Mutations in a nanobody modelled against a HigA family antidote protein

The target is an addiction module antidote protein of the HigA family, from Hyphomicrobiales.

Target sequence: MTLSILPPVHPGEILREEYLVPLNMSAGALAKELNVPRTRIERLAKEYTSLTPDTALRLAKFFRTTPEFWMNMQASYDLKTEAAAIKDELAEIHELEAA

Starting nanobody, numbered sequentially along the chain: QVQLQESGGGLVQAGGSLRLSCAASGRRIFLFSMGWYRQAPGKERELVATIDFLGSIEYADSVRGRFTIARDNAKNTVYLQMNSLNPEDTAVYYCNAQALPGLPGGRYEYWGQGTQVTVSS

A model of the two together, with the target as the first chain:
């Protein structure tokens, strides 16, 4: 499996830099719109926590995206981060032989 | 505002190769889904390949295995390596950038002006 050369993108970075900042919307204001605690959105936007399916569904409804847009972003971040962390361990695993 | 400039087109003999480049300016493309489309005379513009900002790739069946899309976010550029070309690949090739969904006031889509690829037998 060839890793993408693109750097990991945390969903919180996208939420903060591409949605909240351009809309001049605080994390607290978004949390109110999503009916979730303020700290959930604050931590996500600071990249301290992972995006959960619950939050992905609420973001998708509010911003008119698919939930998969957000969840795929989180999955990609997790895979790239973990691949870097366990690179040497993966190198010791031998591919299944054909036939 | 995003400006897209294609280059690398030209005349090539069947079986040959070309590498198209699409240089973006105005914004960093790392948040865009990038793609190549082509339009032959008298035909509709068709998808050739896409690569999203997470690196997920899709190819048209007619080019799978022969063409490779790649993006270099550091150079703000996307590429299309075209191998084993045949005359049916003759077309104008267009670079496409699609912005993230739901962004306020932004255009969803940007196109380059195209670069001609002609494959002779």
């Amino acid at each position: 499996m060839t890793l993408s050369i693109l750097p990991p993108v945390h969903p919180g970075e996208i939420l903060r830099e591409e949605y909240l900042v351009p809309l001049n919307m605080s994390a607290g204001a978004l949390a109110k719109e999503l009916n979730v605690p303020r700290t959930r959105i604050e931590r996500l936007a600071k990249e301290y926590t992972s995006l959960t399916p619950d939050t992905a569904l609420r973001l998708a409804k509010f911003f008119r995206t698919t939930p998969e847009f957000w969840m795929n972003m989180q999955a990609s971040y997790d895979l790239k981060t973990e691949a870097a962390a366990i690179k040497d361990e993966l190198a010791e695993i031998h591919e299944l032989e054909a036939a | 505002q995003v400006q897209l400039q294609e280059s690398g087109g030209g005349l090539v003999q069947a079986g040959g190769s070309l590498r198209l480049s699409c240089a973006a300016s105005g914004r960093r493309i790392f948040l865009f889904s990038m793609g190549w489309y082509r339009q032959a005379p008298g035909k509709e513009r068709e998808l050739v390949a896409t690569i999203d900002f997470l690196g997920s790739i899709e190819y048209a069946d007619s080019v799978r295995g022969r063409f490779t899309i790649a993006r270099d976010n550091a150079k703000n550029t996307v590429y299309l390596q075209m191998n084993s070309l045949n005359p049916e690949d003759t077309a104008v090739y267009y670079c496409n950038a699609q912005a993230l969904p739901g962004l306020p006031g932004g255009r969803y889509e940007y196109w380059g002006q195209g670069t001609q690829v002609t494959v002779s037998s």

Every structure and every verdict on binding here comes from computation, and none from measurement.

Mutant 1. The first mutation, L54V, shortens a hydrophobic side chain in the binder's CDR2. The starting design serves as the reference, and because it has no reliably placed pose, L54 has no assignable partner. Against the target, the L54V form is predicted to perform worse than the reference. Its pose is also uncertain. Valine has less reach than leucine and branches closer to the backbone, but no contact shows whether either matters. L54 is retained.

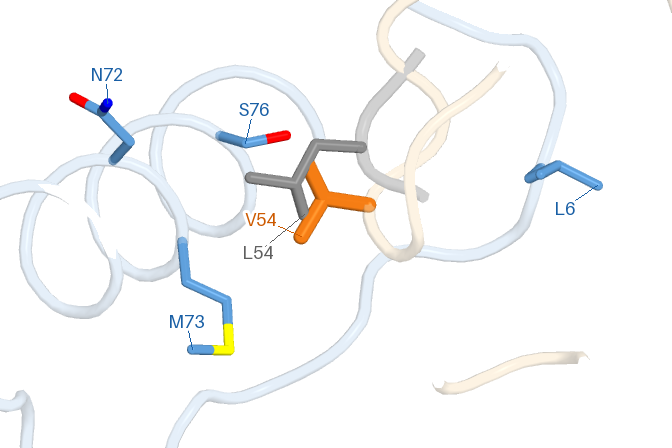
L54V near target L6, N72, M73 and S76, with the old side chain in gray, the new one in orange and the target's residues in blue. Dashes in these pictures mark polar contacts in a single prediction; the text follows the consensus of the predictions, so the two can differ.

Mutant 2. F53W enlarges the neighboring aromatic residue of CDR2, whose contacts are likewise unknown. When placed in the reference, it leaves predicted binding about where it was. The binder still has no settled position on the target, so the larger ring cannot be said to fit any particular pocket. F53 stays.

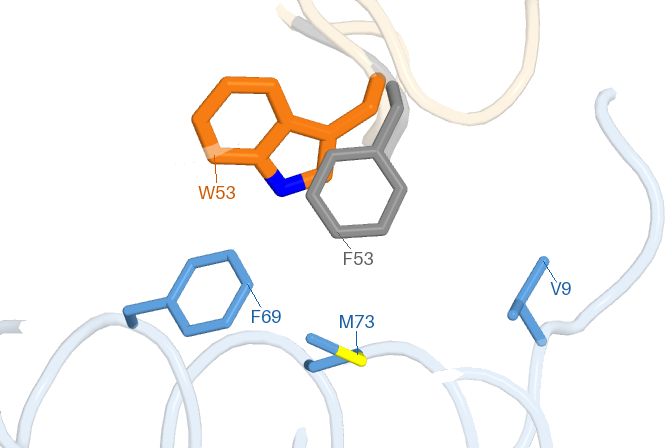
F53W with target V9, F69 and M73.

Mutant 3. L54W replaces the unplaced CDR2 leucine with the largest aromatic side chain. The affinity forecast is essentially flat. No dependable pose emerges, and added hydrophobic surface at this position brings no evident advantage. The mutation is set aside.

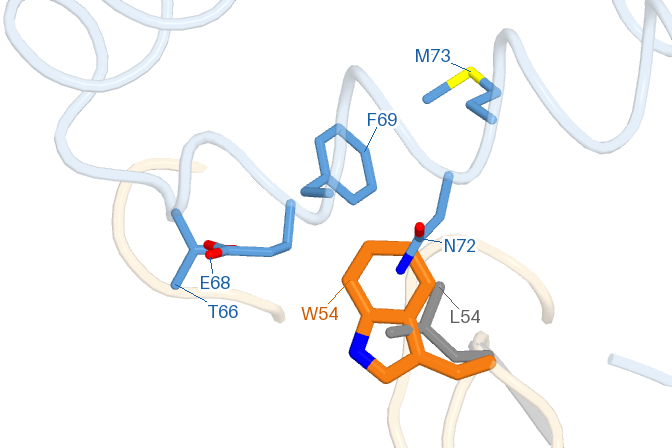
L54W with target T66, E68, F69, N72 and M73, the old binder being laid onto the new pose.

Mutant 4. L54K exchanges the same leucine for a flexible, positively charged residue. Should the binder carry it, its affinity for the target is expected to fall. Lysine is costly to bury without an acidic partner, but the pose remains too doubtful to establish that as the cause. The reference is unchanged.

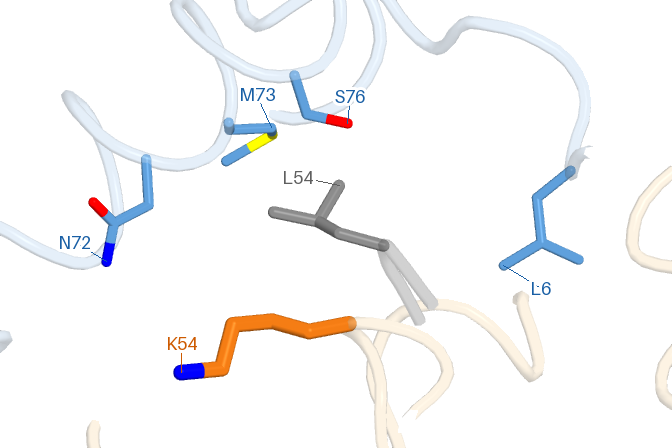
L54K with target L6, N72, M73 and S76.

Mutant 5. D52L puts a hydrophobic side chain in place of a CDR2 aspartate with no established target contact. The D52L form is predicted to perform worse than the reference. It too lacks a credible pose. Short polar side chains often support a loop through hydrogen bonds, which leucine's cannot form, although that explanation is conjecture here. D52 is kept.

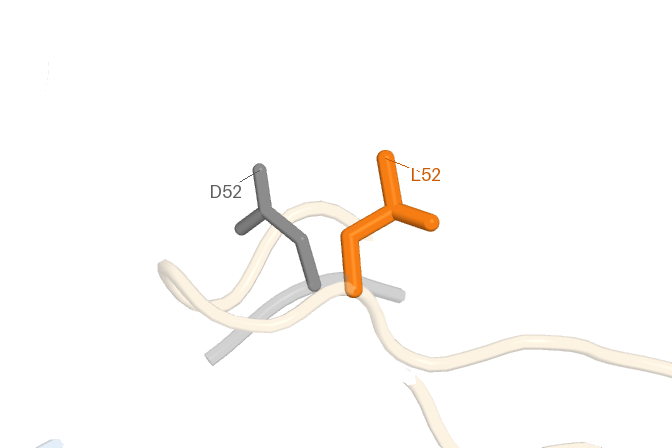
D52L, with no target residue close enough to be drawn.

Mutant 6. G55N adds a small polar side chain to CDR2, at a glycine whose relation to the target is undetermined. Placed in the reference, it makes little difference to modelled binding, and the pose stays unresolved. Asparagine can adopt some of the turn geometries that glycine favors, which may explain the tolerance. It is not carried forward.

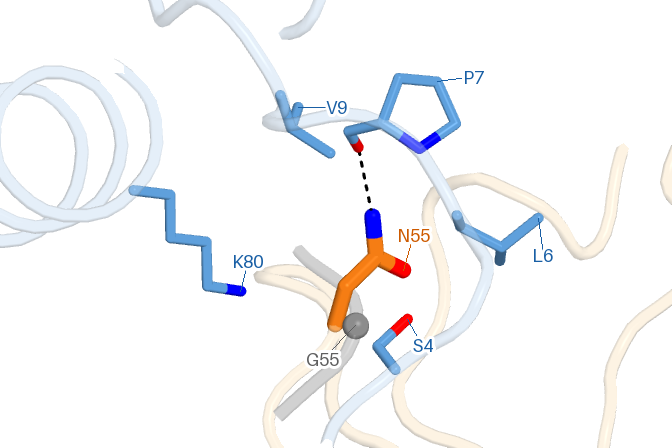
G55N with target S4, L6, P7, V9 and K80, the old binder being laid onto the new pose.

Mutant 7. F53G removes the aromatic side chain in CDR2, while P104I replaces a proline in CDR3. Neither original residue has a known partner at this stage. Predicted affinity goes down, again without a trustworthy pose. Both mutations could loosen their loops, but their effects cannot be separated, and both are dropped.

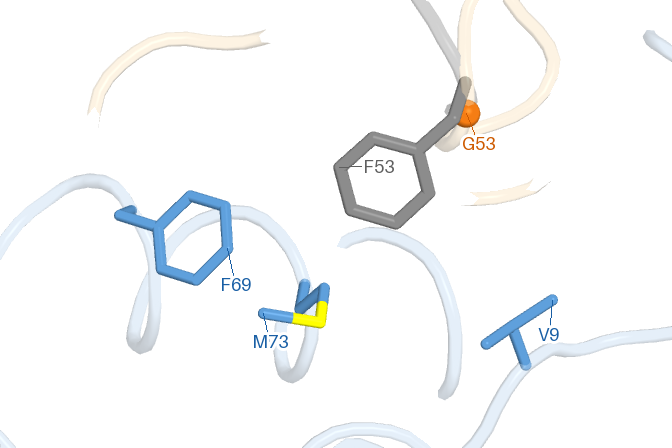
F53G with target V9, F69 and M73.

Mutant 8. L31V in CDR1 accompanies L54Q in CDR2, shortening one unplaced leucine and making another polar. Should the binder carry both, its affinity is expected to hold roughly steady. The pose is still indefinite, so two neutral changes cannot be told from two that cancel. The starting design remains the reference.

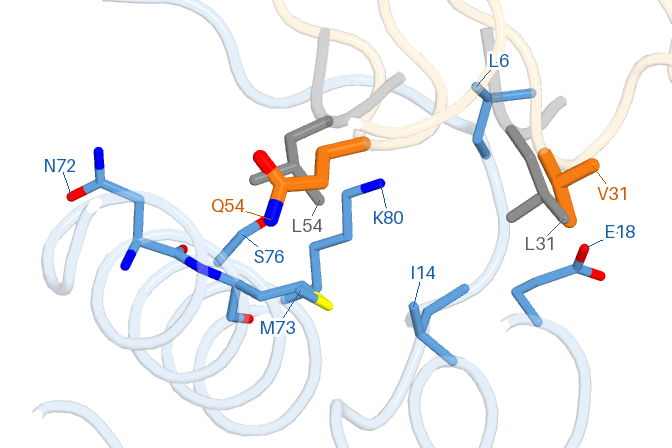
L54Q and L31V with target L6, I14, E18, N72, M73, S76 and K80.

Mutant 9. S33N lengthens a polar residue in CDR1, and Y108S removes an aromatic ring from CDR3. Neither old residue has assignable contacts. Against the target, this form is predicted to perform better than the reference. The binder now takes a pose that can be interpreted, yet neither N33 nor S108 touches the target consistently. The benefit may be indirect, perhaps through the way the loops sit, and cannot be credited to either mutation alone. The double mutant becomes the reference.

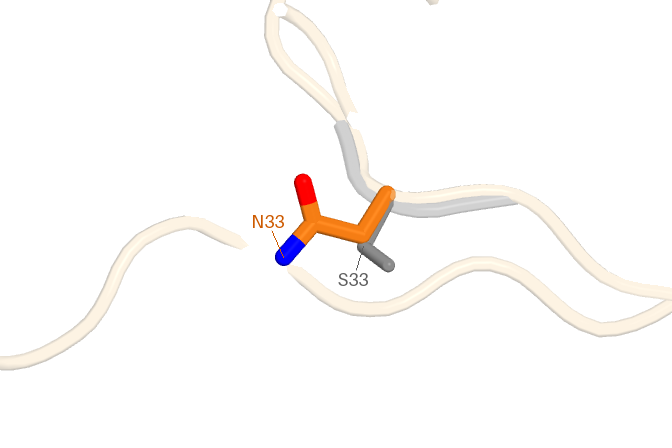
S33N, with no target residue close enough to be drawn.

Mutant 10. L31Y alters a CDR1 leucine that rests against target E18. When placed in the reference, it shifts predicted binding favorably. Y31 keeps that contact, extends across target E13, I14 and E17, and forms a hydrogen bond with E13. Tyrosine appears well suited to this helical surface: its ring can cover isoleucine and the aliphatic parts of the glutamates, while its hydroxyl can satisfy a carboxylate. L31Y is carried forward.

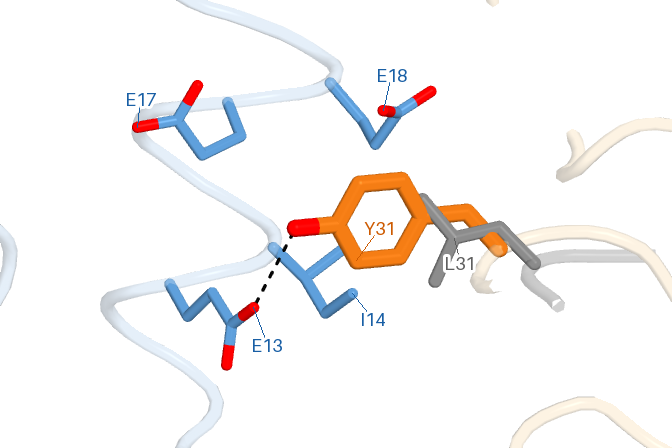
L31Y with target E13, I14, E17 and E18.

Mutant 11. L103R introduces a positive charge in CDR3, where the leucine lies against target Y19. The affinity forecast rises sharply. R103 packs against target E18 and P22 and forms a salt bridge with E18. Binder P104 takes over the contact with target Y19, while binder P101 loses its contact with target T65. The likely advantage is that arginine pairs with the acidic helix while its neighbor keeps Y19 covered. This mutant becomes the reference.

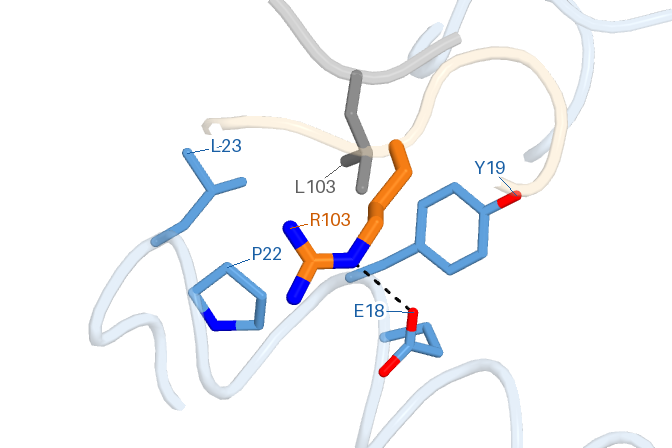
L103R with target E18, Y19, P22 and L23.

Mutant 12. P101E replaces a CDR3 proline that packs against target F69 and makes a backbone hydrogen bond to target Y19. Should the binder carry it, affinity is expected to fall. E101 nevertheless keeps both interactions, adds packing with target T65, and forms hydrogen bonds to the side chain and backbone of target T66. The contacts therefore do not explain the loss. Proline may hold the loop in a useful shape, or the new acid may be costly to strip of water. P101 is retained.

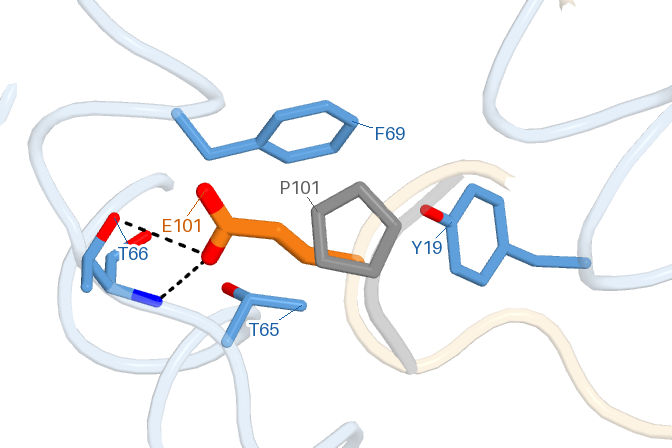
P101E with target Y19, T65, T66 and F69.

Mutant 13. F30R changes a CDR1 phenylalanine that has no persistent contact with the target. The F30R form is predicted to outperform the reference. R30 makes a salt bridge with target E13, and binder F53 gains packing against target V9. An apparently idle hydrophobic residue thus becomes a charged partner for the same acidic helix that binder Y31 and R103 engage, which probably accounts for the gain. F30R joins the reference.

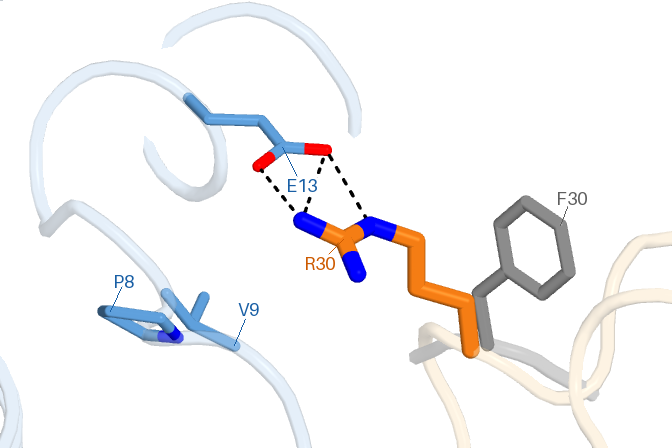
F30R with target P8, V9 and E13.

Mutant 14. S56N exchanges one small polar residue for another in CDR2, where the serine makes no lasting target contact. In the reference, it leaves modelled binding much as it was. N56 also finds no regular partner. Binder L54 gains a backbone hydrogen bond to S4, in a loop near the target's N terminus, but this brings no clear benefit. S56 stays.

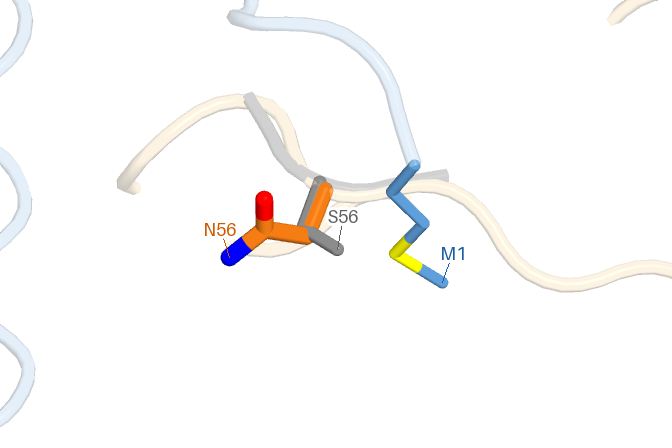
S56N with target M1.

Mutant 15. L54F returns to the CDR2 leucine, which in the present reference packs against target V9 and M73 and makes a backbone hydrogen bond to target K80. Predicted affinity declines. F54 keeps M73 and reaches target N72 and S76, but gives up V9 and the bond to K80. In addition, binder F53 loses target F69, and binder L100 loses target I14. The ring seems to disturb the neighboring hydrophobic packing. Size alone is not a sufficient rule, since tryptophan was neutral and valine unfavorable in the unsettled starting design. L54 is kept.

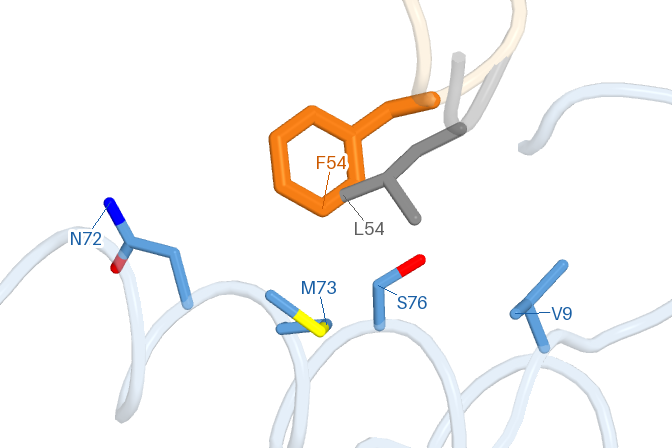
L54F with target V9, N72, M73 and S76.

Mutant 16. D52T removes the charge from a CDR2 aspartate that only grazes target L6. Should the binder carry it, affinity is expected to hold steady. T52 is just as marginal to the interface. Taken with the earlier loss on substituting leucine, in a different background, this suggests that a small polar residue suffices and the charge is dispensable. The reference keeps D52.

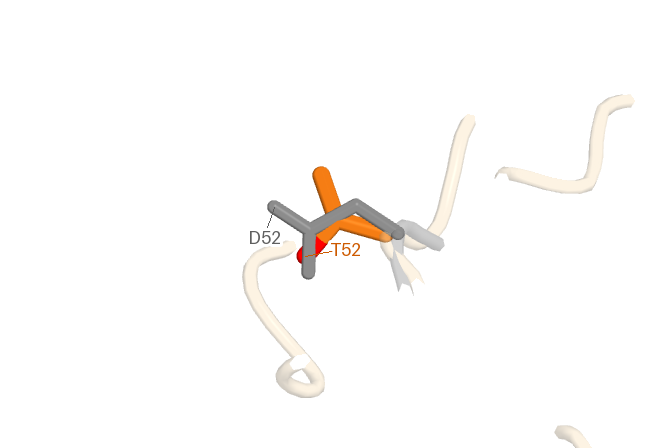
D52T, with no target residue close enough to be drawn.

Mutant 17. F53I in CDR2 is combined with G102D in CDR3. Binder F53 packs against target V9, I14, F69 and M73, whereas binder G102 only brushes target Y19, F63 and T65. This form is predicted to perform far worse than the reference. I53 retains only I14, and D102 remains a glancing contact, now also near target R64. New packing of binder L54 with target S76, binder L100 with target E18 and binder P101 with target T65 does not compensate. Lost coverage of the hydrophobic patch is a plausible cause, but replacing a flexible glycine with an acid could also contribute. Neither mutation is kept.

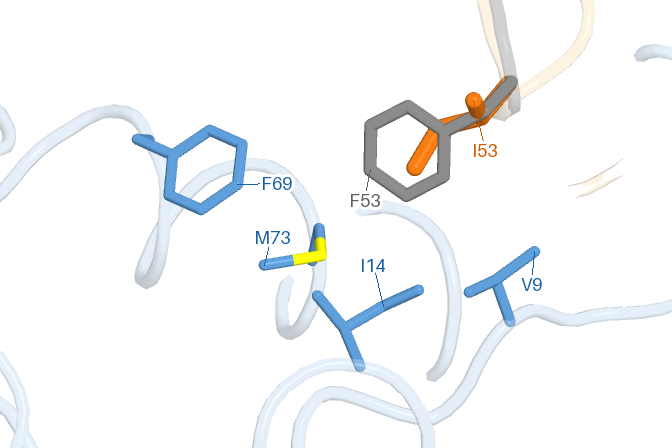
F53I with target V9, I14, F69 and M73.

Mutant 18. R103P replaces the CDR3 arginine that lies against target E18 and P22 and forms a salt bridge with E18. Placed in the reference, it shifts predicted binding strongly for the worse. P103 packs against target F63 instead, while binder P101 picks up target T65 and binder P104 picks up target P22. Proline may distort the loop, but like the original leucine it also lacks a charge to pair with E18. Both comparisons point to the value of the salt bridge, and R103 stays.

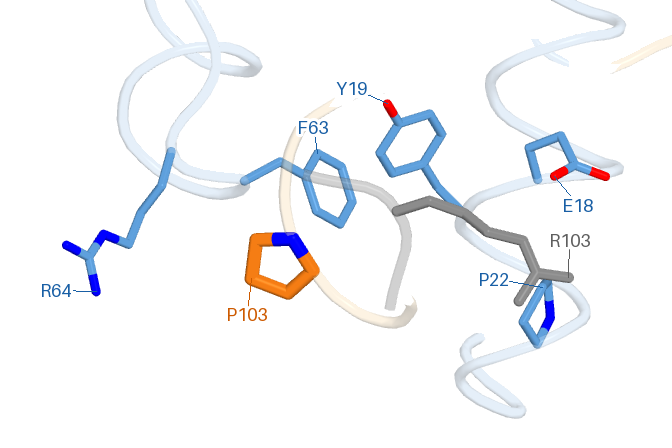
R103P with target E18, Y19, P22, F63 and R64.

Mutant 19. F53Y adds a hydroxyl to the CDR2 ring that covers target V9, I14, F69 and M73, and R103W puts an aromatic residue in place of the CDR3 arginine that engages target E18 and P22. The affinity forecast drops steeply, and the binder no longer has a reliable pose. Tryptophan cannot form the salt bridge, and the hydroxyl may be unwelcome among hydrophobic residues, but the share of each is unknown. Both mutations are discarded.

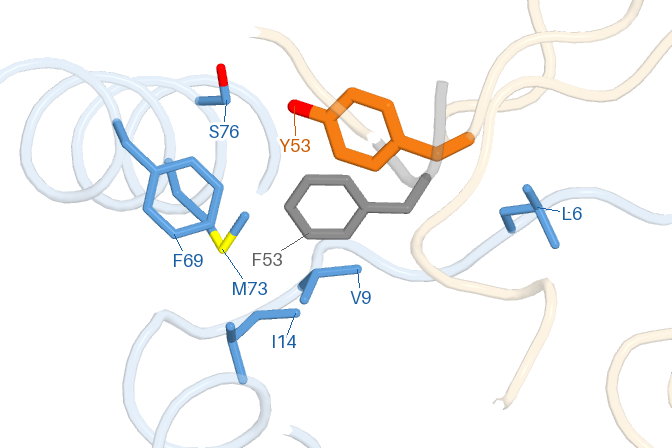
F53Y with target L6, V9, I14, F69, M73 and S76.

The best design overall is mutant 13, which carries F30R, L31Y, S33N, L103R and Y108S. It is predicted to bind far better than the starting design, and its interface is modelled with confidence.

Final sequence: QVQLQESGGGLVQAGGSLRLSCAASGRRIRYFNMGWYRQAPGKERELVATIDFLGSIEYADSVRGRFTIARDNAKNTVYLQMNSLNPEDTAVYYCNAQALPGRPGGRSEYWGQGTQVTVSS

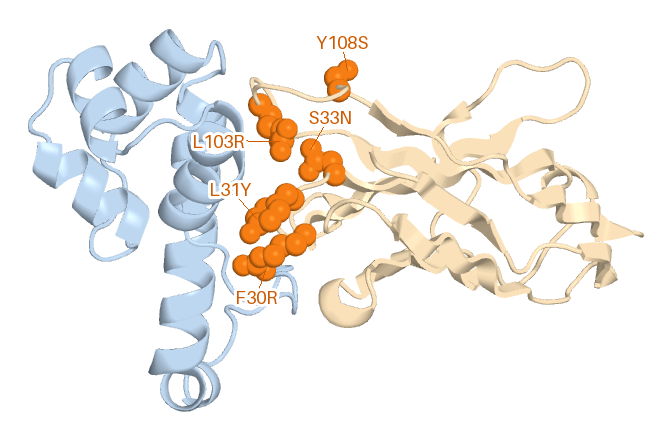
The whole final complex, with the target in pale blue, the binder in pale orange and the side chains that differ from the start as orange spheres.

The predictions favor a binder that meets the target's acidic helix with positive charge and hydrogen bonding. Binder R30 pairs with target E13, binder R27 and R103 pair with target E18, and a tyrosine at binder position 31 lies across target E13, I14, E17 and E18.

Beside these charges, the models favor close hydrophobic packing. Binder F53 covers target V9, I14, F69 and M73, supported by leucines at binder positions 54 and 100, while framework R71 rests against target L6. In CDR3, P101 packs against target F69 and bonds through its backbone to target Y19, and P104 covers target Y19 and L23. N33 and S108 are worth keeping as a pair, although their role is unexplained.

The predictions argue against giving up arginine at binder position 103, placing glutamate at 101 or leucine at 52, and exchanging L54 for valine, lysine or phenylalanine. They also advise caution at F53, although its unfavorable replacements were all made alongside other mutations. Additional contacts do not by themselves improve predicted binding: the favored side chains complement the acidic helix while leaving the adjacent hydrophobic patch well covered.